# Mutations in a minibinder for a Christensenella YbaK domain protein

The starting design is a 77-residue minibinder that lays two helices and their connecting loop against a YbaK/aminoacyl-tRNA synthetase-associated domain-containing protein from Christensenella.

Target sequence: MMNLEQLREYLTESKADCEIIEHEKPILKTKDAAEYFDLELCAPVFVIATQQGLVAMVMSAQRTDMDVSSIKTVLGYDVKGLADPKVVKQATGYEAGRIPLVGHNLPILFDKQLTIHDFIYGGTGDEFHTLKIRPEDVIRLNNMIDFIE

Starting binder: PNKAKELRKALQGIAFEIYDEMMEILKKLSDENPEDSPPVKAFIDILFDFEKFMSKIFKIIRKLEKKEEKEEKKEKK

Here is the predicted structure of the unmutated complex.
Amino acid sequence: MMNLEQLREYLTESKADCEIIEHEKPILKTKDAAEYFDLELCAPVFVIATQQGLVAMVMSAQRTDMDVSSIKTVLGYDVKGLADPKVVKQATGYEAGRIPLVGHNLPILFDKQLTIHDFIYGGTGDEFHTLKIRPEDVIRLNNMIDFIE
Amino acid sequence: PNKAKELRKALQGIAFEIYDEMMEILKKLSDENPEDSPPVKAFIDILFDFEKFMSKIFKIIRKLEKKEEKEEKKEKK
């Protein structure tokens, strides 16, 4: 788990094209993010439990056509569902719903729909800060399994 | 304006609100119960069913949206 200062250093050292945006109100829910950012550009991180462990899904907030069988096909093993928030916190140090785009140390699946944008917005682990970053840098700075189509 | 597209956006907003509240319930259940306990697992299944239900609805609306886009192109010709 990285605090905000460690995250800034990591992103700088990794040469990510990004910006950490401070906002006065905390973002804890989807509607909070909508007050600051276009939800089409927002990329929440959901953690799923699978036969092989936890996997982080980086998905467009606007995605409405996700098929769970597609996830199983891409992974090649069974998906148990959304991970228990207590298990997520134990494994990553972050609260479910505040999982950062980078630094959680889980393997990822990445929503291909996000790649059409120059920048996406996601978590930092801190409710008063949002990470604006290129999708390519999120992919590069994580253990990428595959895209979700 | 495309009526199916307006319906999709409105319904998506409602779905986000419901999902956010269900996630709050899940967090409370998880905090109050042992790791992967039956009540937590049962609620995760309900969340999953909600997502599947909404996905089916959005699939239908998306087809209607494409149909209206096609009709709009014909009228402009």

Helix 1 runs past target Gln62, Thr30, Lys29 and Phe46 toward Pro85. The loop meets target Asp84, Lys86 and Val87, and helix 2 returns across target Leu82, Val68 and Thr64. Below, residues belong to the binder unless assigned to the target.

All structures and effects on binding are a prediction model's plausible guesses, not measurements. Each candidate is built from the incumbent, the best design so far, and compared with it.

## Phe16Thr + Ile44Tyr

Phe16 in helix 1 rests against target Thr30 and Leu39, and Ile44 in helix 2 against target Leu82. What happens when they become threonine and tyrosine?

Predicted binding is far weaker, and the starting design stays. The candidate cannot be placed reliably on the target. Lost aromatic surface at 16 or crowding at 44 could be responsible.

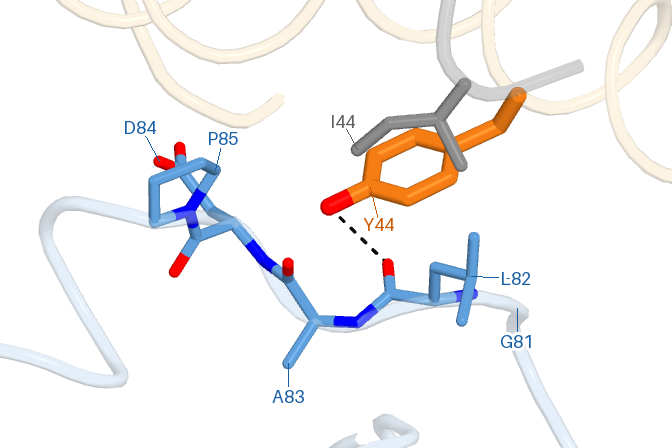
Ile44Tyr near target Gly81 to Pro85, with the old side chain gray, the new one orange and target residues blue. These views use one predicted model apiece and draw its polar contacts as dashes; the text counts only contacts that most of the models share.

## Asp36Met

Loop residue Asp36 hydrogen-bonds through its backbone to target Asp84, bringing like charges close. How does an uncharged methionine fare?

It is expected to reduce affinity and is dropped. The backbone bond survives, and both Met36 and Ile44 touch target Asp84, so the contacts do not explain the decline.

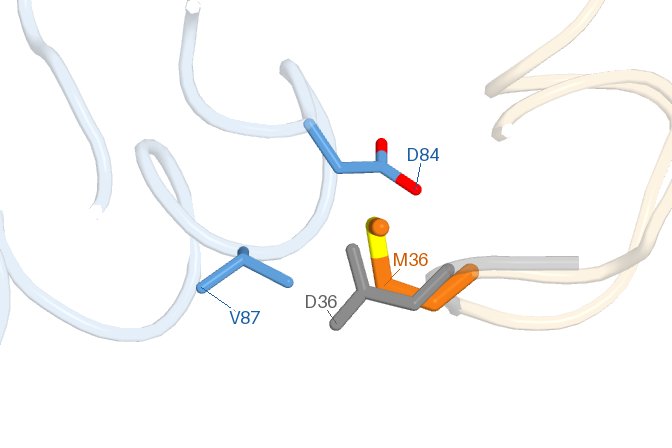
Asp36Met beside target Asp84 and Val87.

## Ala15Arg

Ala15 in helix 1 has no consistent contact with the target. What does arginine do here?

The mutation is predicted to be beneficial, and this candidate becomes the incumbent. Arg15 hydrogen-bonds to the backbone of target Arg63, while Lys27 gains contact with target Ala96. The long side chain probably spans a gap that alanine cannot.

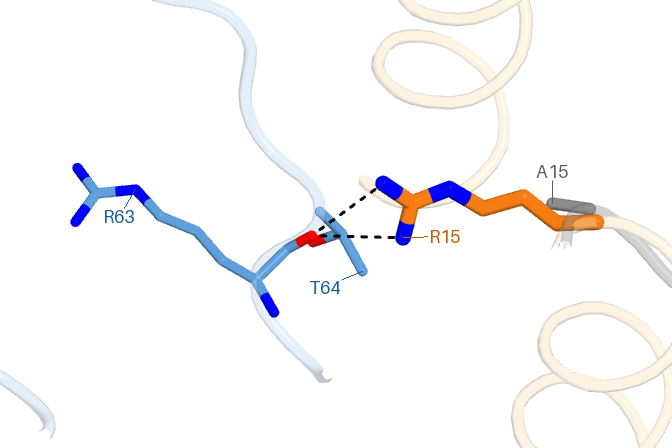
Ala15Arg with target Arg63 and Thr64.

## Ser30Asn + Ser55Gln

Ser30 in helix 1 touches target Pro85 and hydrogen-bonds to target Asp84 and Lys86. Ser55 in helix 2 bonds to the backbone of target Thr64. What follows from asparagine at 30 and glutamine at 55?

A large loss of affinity is expected, and neither is kept. No dependable bound arrangement emerges. The close bonding around Ser30 may leave no room for an amide, though Gln55 could also contribute.

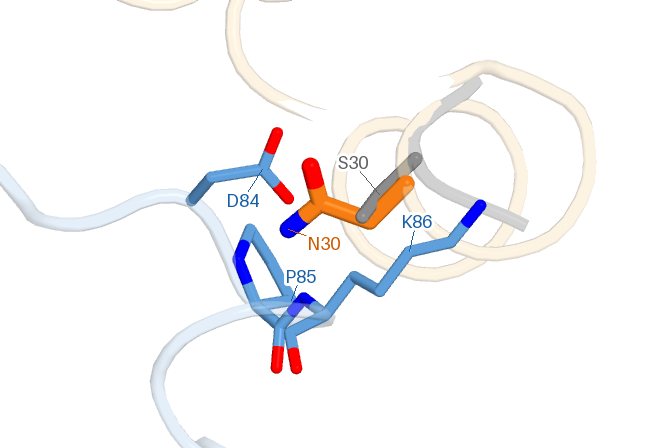
Ser30Asn, overlaid on the earlier design's pose, near target Asp84, Pro85 and Lys86.

## Gln12Tyr + Leu26Asp

In helix 1, Gln12 hydrogen-bonds to target Gln62, and Leu26 lies against target Pro85. How do tyrosine at 12 and aspartate at 26 compare?

The pair is predicted to be strongly deleterious, so the incumbent stands. The binder's placement becomes uncertain. A carboxylate would plausibly suit the nonpolar proline ring poorly, but the tyrosine's share is unknown.

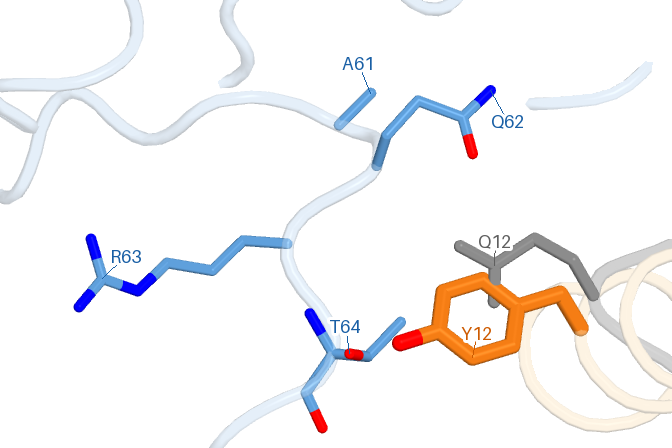
Gln12Tyr, superimposed on the earlier design's pose, with target Ala61 to Thr64.

## Arg15His + Glu24Asp

Arg15 reaches the backbone of target Arg63, and Glu24, further along helix 1, leans on target Lys29. What if they shorten to histidine and aspartate?

Predicted binding weakens, and the candidate is set aside. Asp24 forms a salt bridge with target Lys29, but His15 finds no lasting partner, and Ser55 loses its bond to target Thr64. Those losses may outweigh the new charge pair.

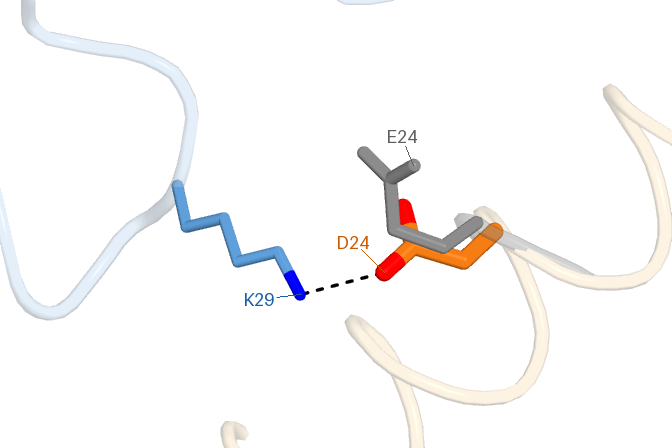
Glu24Asp next to target Lys29.

## Arg15Lys + Ser55Thr

Arg15 and Ser55 bond to the target backbone at Arg63 and Thr64, respectively. How do their chemical relatives, lysine and threonine, perform?

Together they are expected to reduce affinity, leaving the incumbent in place. Lys15 only grazes target Arg63, and Thr55 bonds to the backbone of target Met66 instead. Glu24 and Lys27 also lose contacts. Positive charge alone may not replace arginine's reach and hydrogen bonding.

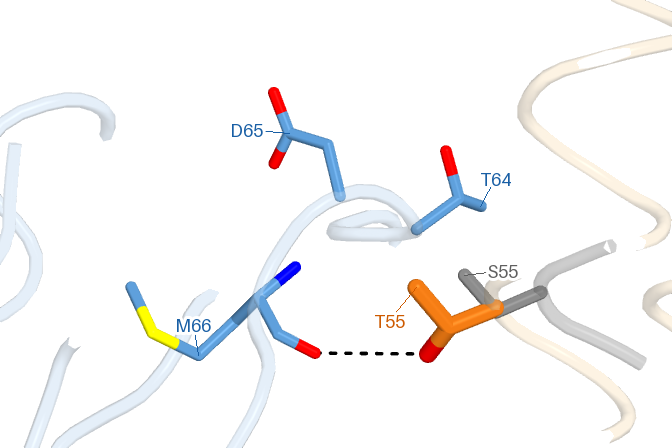
Ser55Thr with target Thr64, Asp65 and Met66.

## Asp36Asn + Val40Met

Asp36 in the loop and Val40 in helix 2 both meet target Asp84. What comes of making them asparagine and methionine?

The combination is predicted to be deleterious and is not retained. Both positions still contact target Asp84, and Ile44 gains target Gly81, but Lys27 parts from target Ala96. The longer methionine may shift the binder enough to offset any relief of charge repulsion.

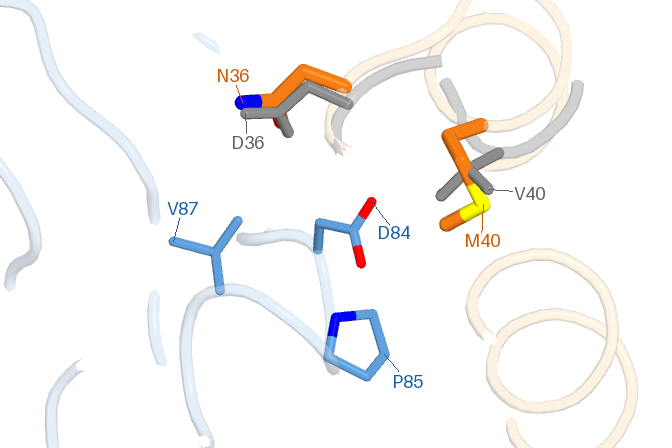
Asp36Asn + Val40Met near target Asp84, Pro85 and Val87.

## Gln12Asn + Asp36Asn

Gln12 bonds to the backbone and side chain of target Gln62, while Asp36 sits by the like-charged target Asp84. What if both become asparagine?

Predicted binding is stronger, and both mutations join the incumbent. Asn12 bonds to the backbone of target Ala61, and Asn36 keeps its backbone bond to target Asp84, although Phe16 loses target Leu39. The new bond, the removed repulsion or both may account for the gain.

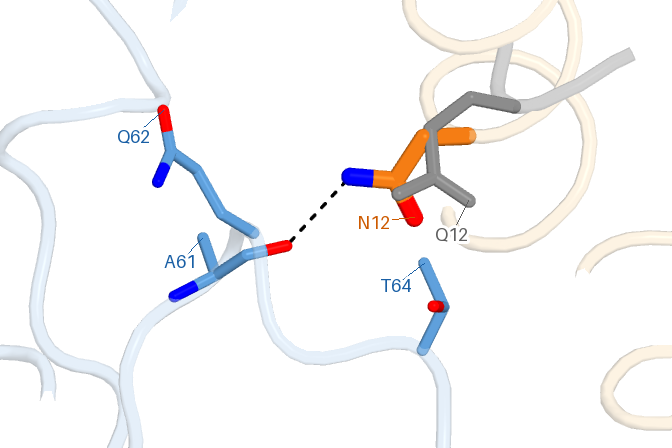
Gln12Asn with target Ala61, Gln62 and Thr64.

## Phe16Asp + Phe48Leu

Phe16 now touches target Thr30 and Ala61, and Phe48 in helix 2 touches target Val68. What is the effect of aspartate at 16 and leucine at 48?

Expected affinity falls sharply, and the incumbent holds. Asp16 keeps only target Thr30, Leu48 makes no stable contact, and Asn12 and Arg15 lose their bonds to the target backbone. The Phe16 ring may help seat this end of helix 1.

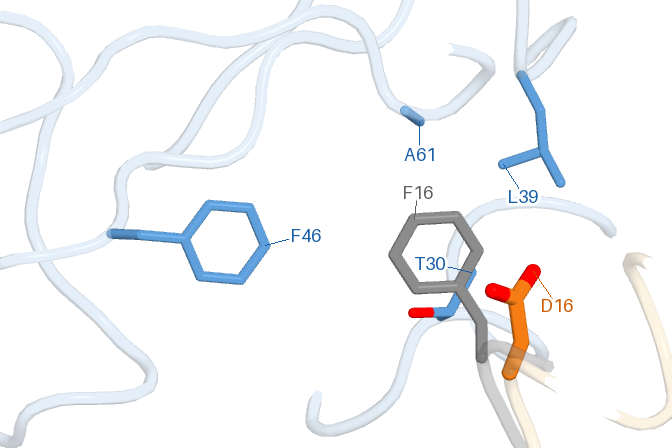
Phe16Asp among target Thr30, Leu39, Phe46 and Ala61.

## Leu26Val + Glu35Tyr

Leu26 meets target Pro85, and loop residue Glu35 meets target Val87. How does the design respond to valine at 26 and tyrosine at 35?

Its predicted binding is weaker, so neither carries forward. Val26 still touches target Pro85, while Tyr35 lies along target Lys86 and hydrogen-bonds to target Gln90. Ser30, Asn36 and Val40 lose contacts at target Asp84 and Pro85, suggesting a displaced loop that gains elsewhere do not offset.

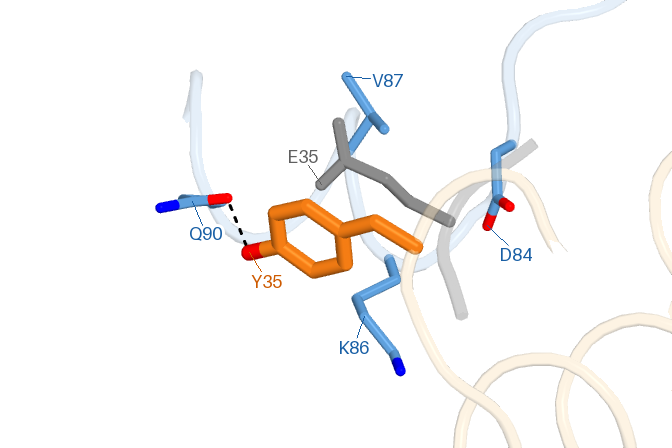
Glu35Tyr with target Asp84, Lys86, Val87 and Gln90.

## Asp20Tyr

Asp20 in helix 1 sits against target Lys29 and hydrogen-bonds to the backbone and side chain of target Thr30. What does tyrosine change?

It is predicted to be strongly deleterious and is discarded. Tyr20 still bonds to the side chain of target Thr30, and Met23 gains target Leu82, but the backbone bond disappears. A compact carboxylate probably fits this spot better than a bulky phenol.

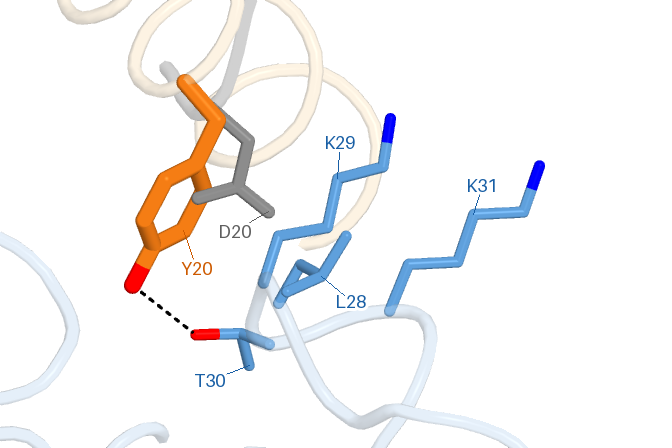
Asp20Tyr beside target Leu28 to Lys31.

## Phe48Gln + Glu51Leu

In helix 2, Phe48 rests on target Val68, while Glu51 has no regular partner. What happens with glutamine at 48 and leucine at 51?

The pair is expected to enhance affinity and enters the incumbent. Gln48 nestles against target Gly81 and Leu82, bonding to the latter's backbone. Leu51, Arg15 and Phe16 all gain contact with target Met66, and Phe16 also reaches target Pro44. An amide facing backbone and a nonpolar cover for methionine could each help, but neither was tried alone.

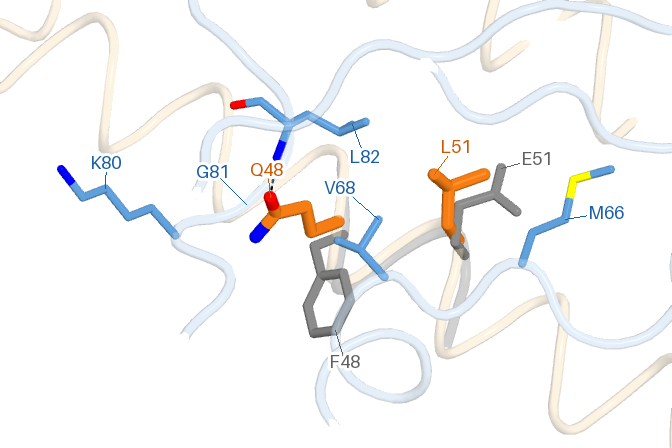
Phe48Gln + Glu51Leu with target Met66, Val68, Gly81 and Leu82.

## Asp20Glu + Leu51Lys

Asp20 bonds to target Thr30, and Leu51 covers target Met66. How do glutamate at 20 and lysine at 51 fare?

Predicted binding is much weaker, and the incumbent remains. Glu20 preserves the hydrogen bonds, but Lys51, Arg15 and Phe16 no longer engage target Met66, and Ile44 leaves target Asp84. Disruption around the methionine is a likely cause, although the longer acid may also matter.

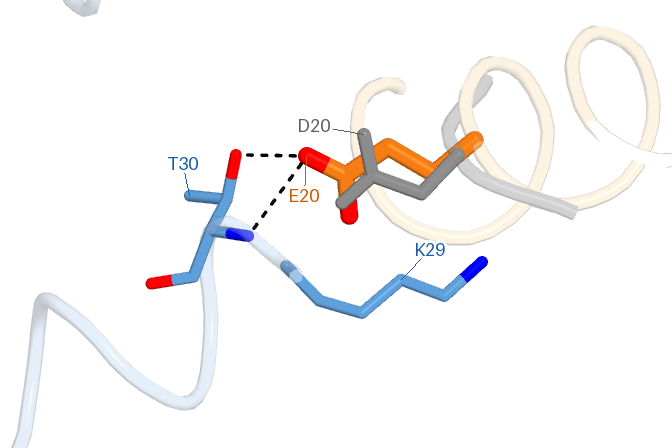
Asp20Glu near target Lys29 and Thr30.

## Leu26Tyr

Leu26 offers a nonpolar surface to target Pro85. What results from tyrosine in its place?

The mutation is expected to reduce affinity greatly, so leucine stays. Tyr26 still touches target Pro85 and bonds to the target backbone from Leu82 to Asp84, yet Val40 and Ile44 lose target Asp84. The ring may wedge helix 2 away.

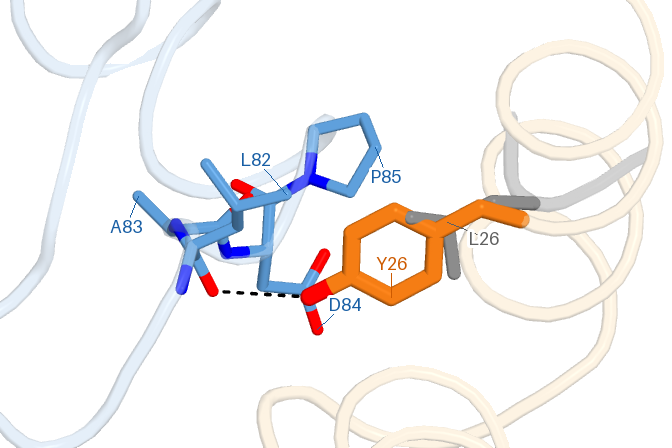
Leu26Tyr against target Leu82 to Pro85.

## Tyr19Phe

Tyr19 in helix 1 lies against target Phe46. What happens when phenylalanine replaces it, removing the hydroxyl?

The change is predicted to be about neutral, and the incumbent keeps tyrosine. Phe19 holds the same contact, and Ser55 gains a bond to target Asp65. The hydroxyl seems to contribute little.

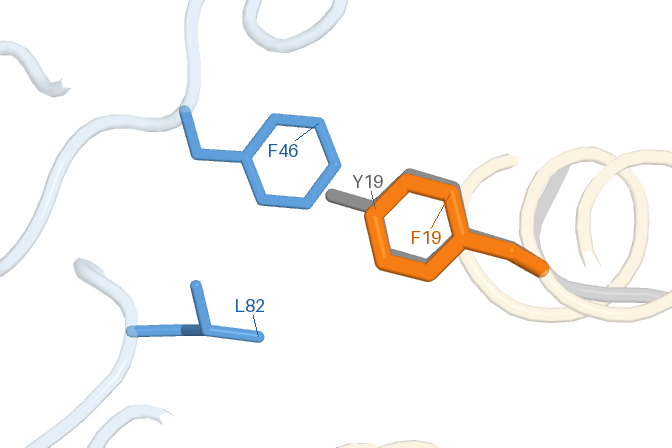
Tyr19Phe with target Phe46 and Leu82.

## What the target wants from a binder

The best design overall carries Gln12Asn + Ala15Arg + Asp36Asn + Phe48Gln + Glu51Leu. Its predicted binding is far stronger than the starting design's, and its interface is modelled with confidence.

Final binder: PNKAKELRKALNGIRFEIYDEMMEILKKLSDENPENSPPVKAFIDILQDFLKFMSKIFKIIRKLEKKEEKEEKKEKK

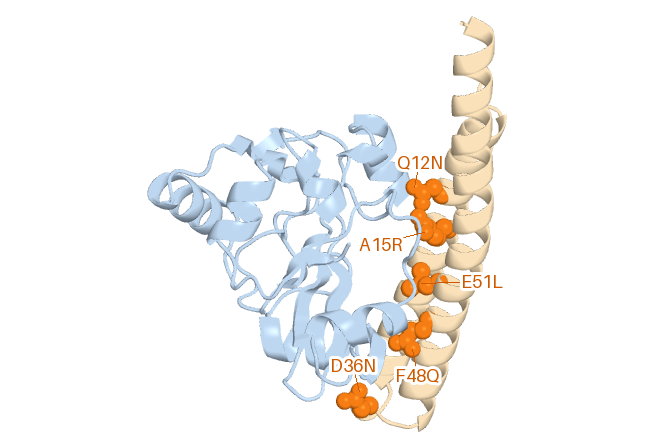
The whole final complex, with the target pale blue, the binder pale orange and side chains that differ from the start as orange spheres.

The predictions favor polar side chains that reach the target's backbone. Single mutations support arginine at 15, facing target Arg63, and aspartate at 20, facing target Thr30. Paired mutations suggest, less firmly, asparagine at 12, serine at 30 and 55, and glutamine at 48.

The favored nonpolar contacts are Phe16 and Leu51 around target Met66, Leu26 on target Pro85 and Ile44 on target Leu82, with either tyrosine or phenylalanine at 19 against target Phe46. Beside target Asp84, the best design has neutral Asn36, but the methionine variant indicates that removing the charge is not enough.

The predictions argue against tyrosine at 20 or 26 and, with the caution due to paired mutations, against losing the ring at 16, enlarging Ser30, or placing aspartate at 26 or lysine at 51. They also disfavor new hydrogen bonds that come at the cost of the existing fit around target Asp84 and Pro85.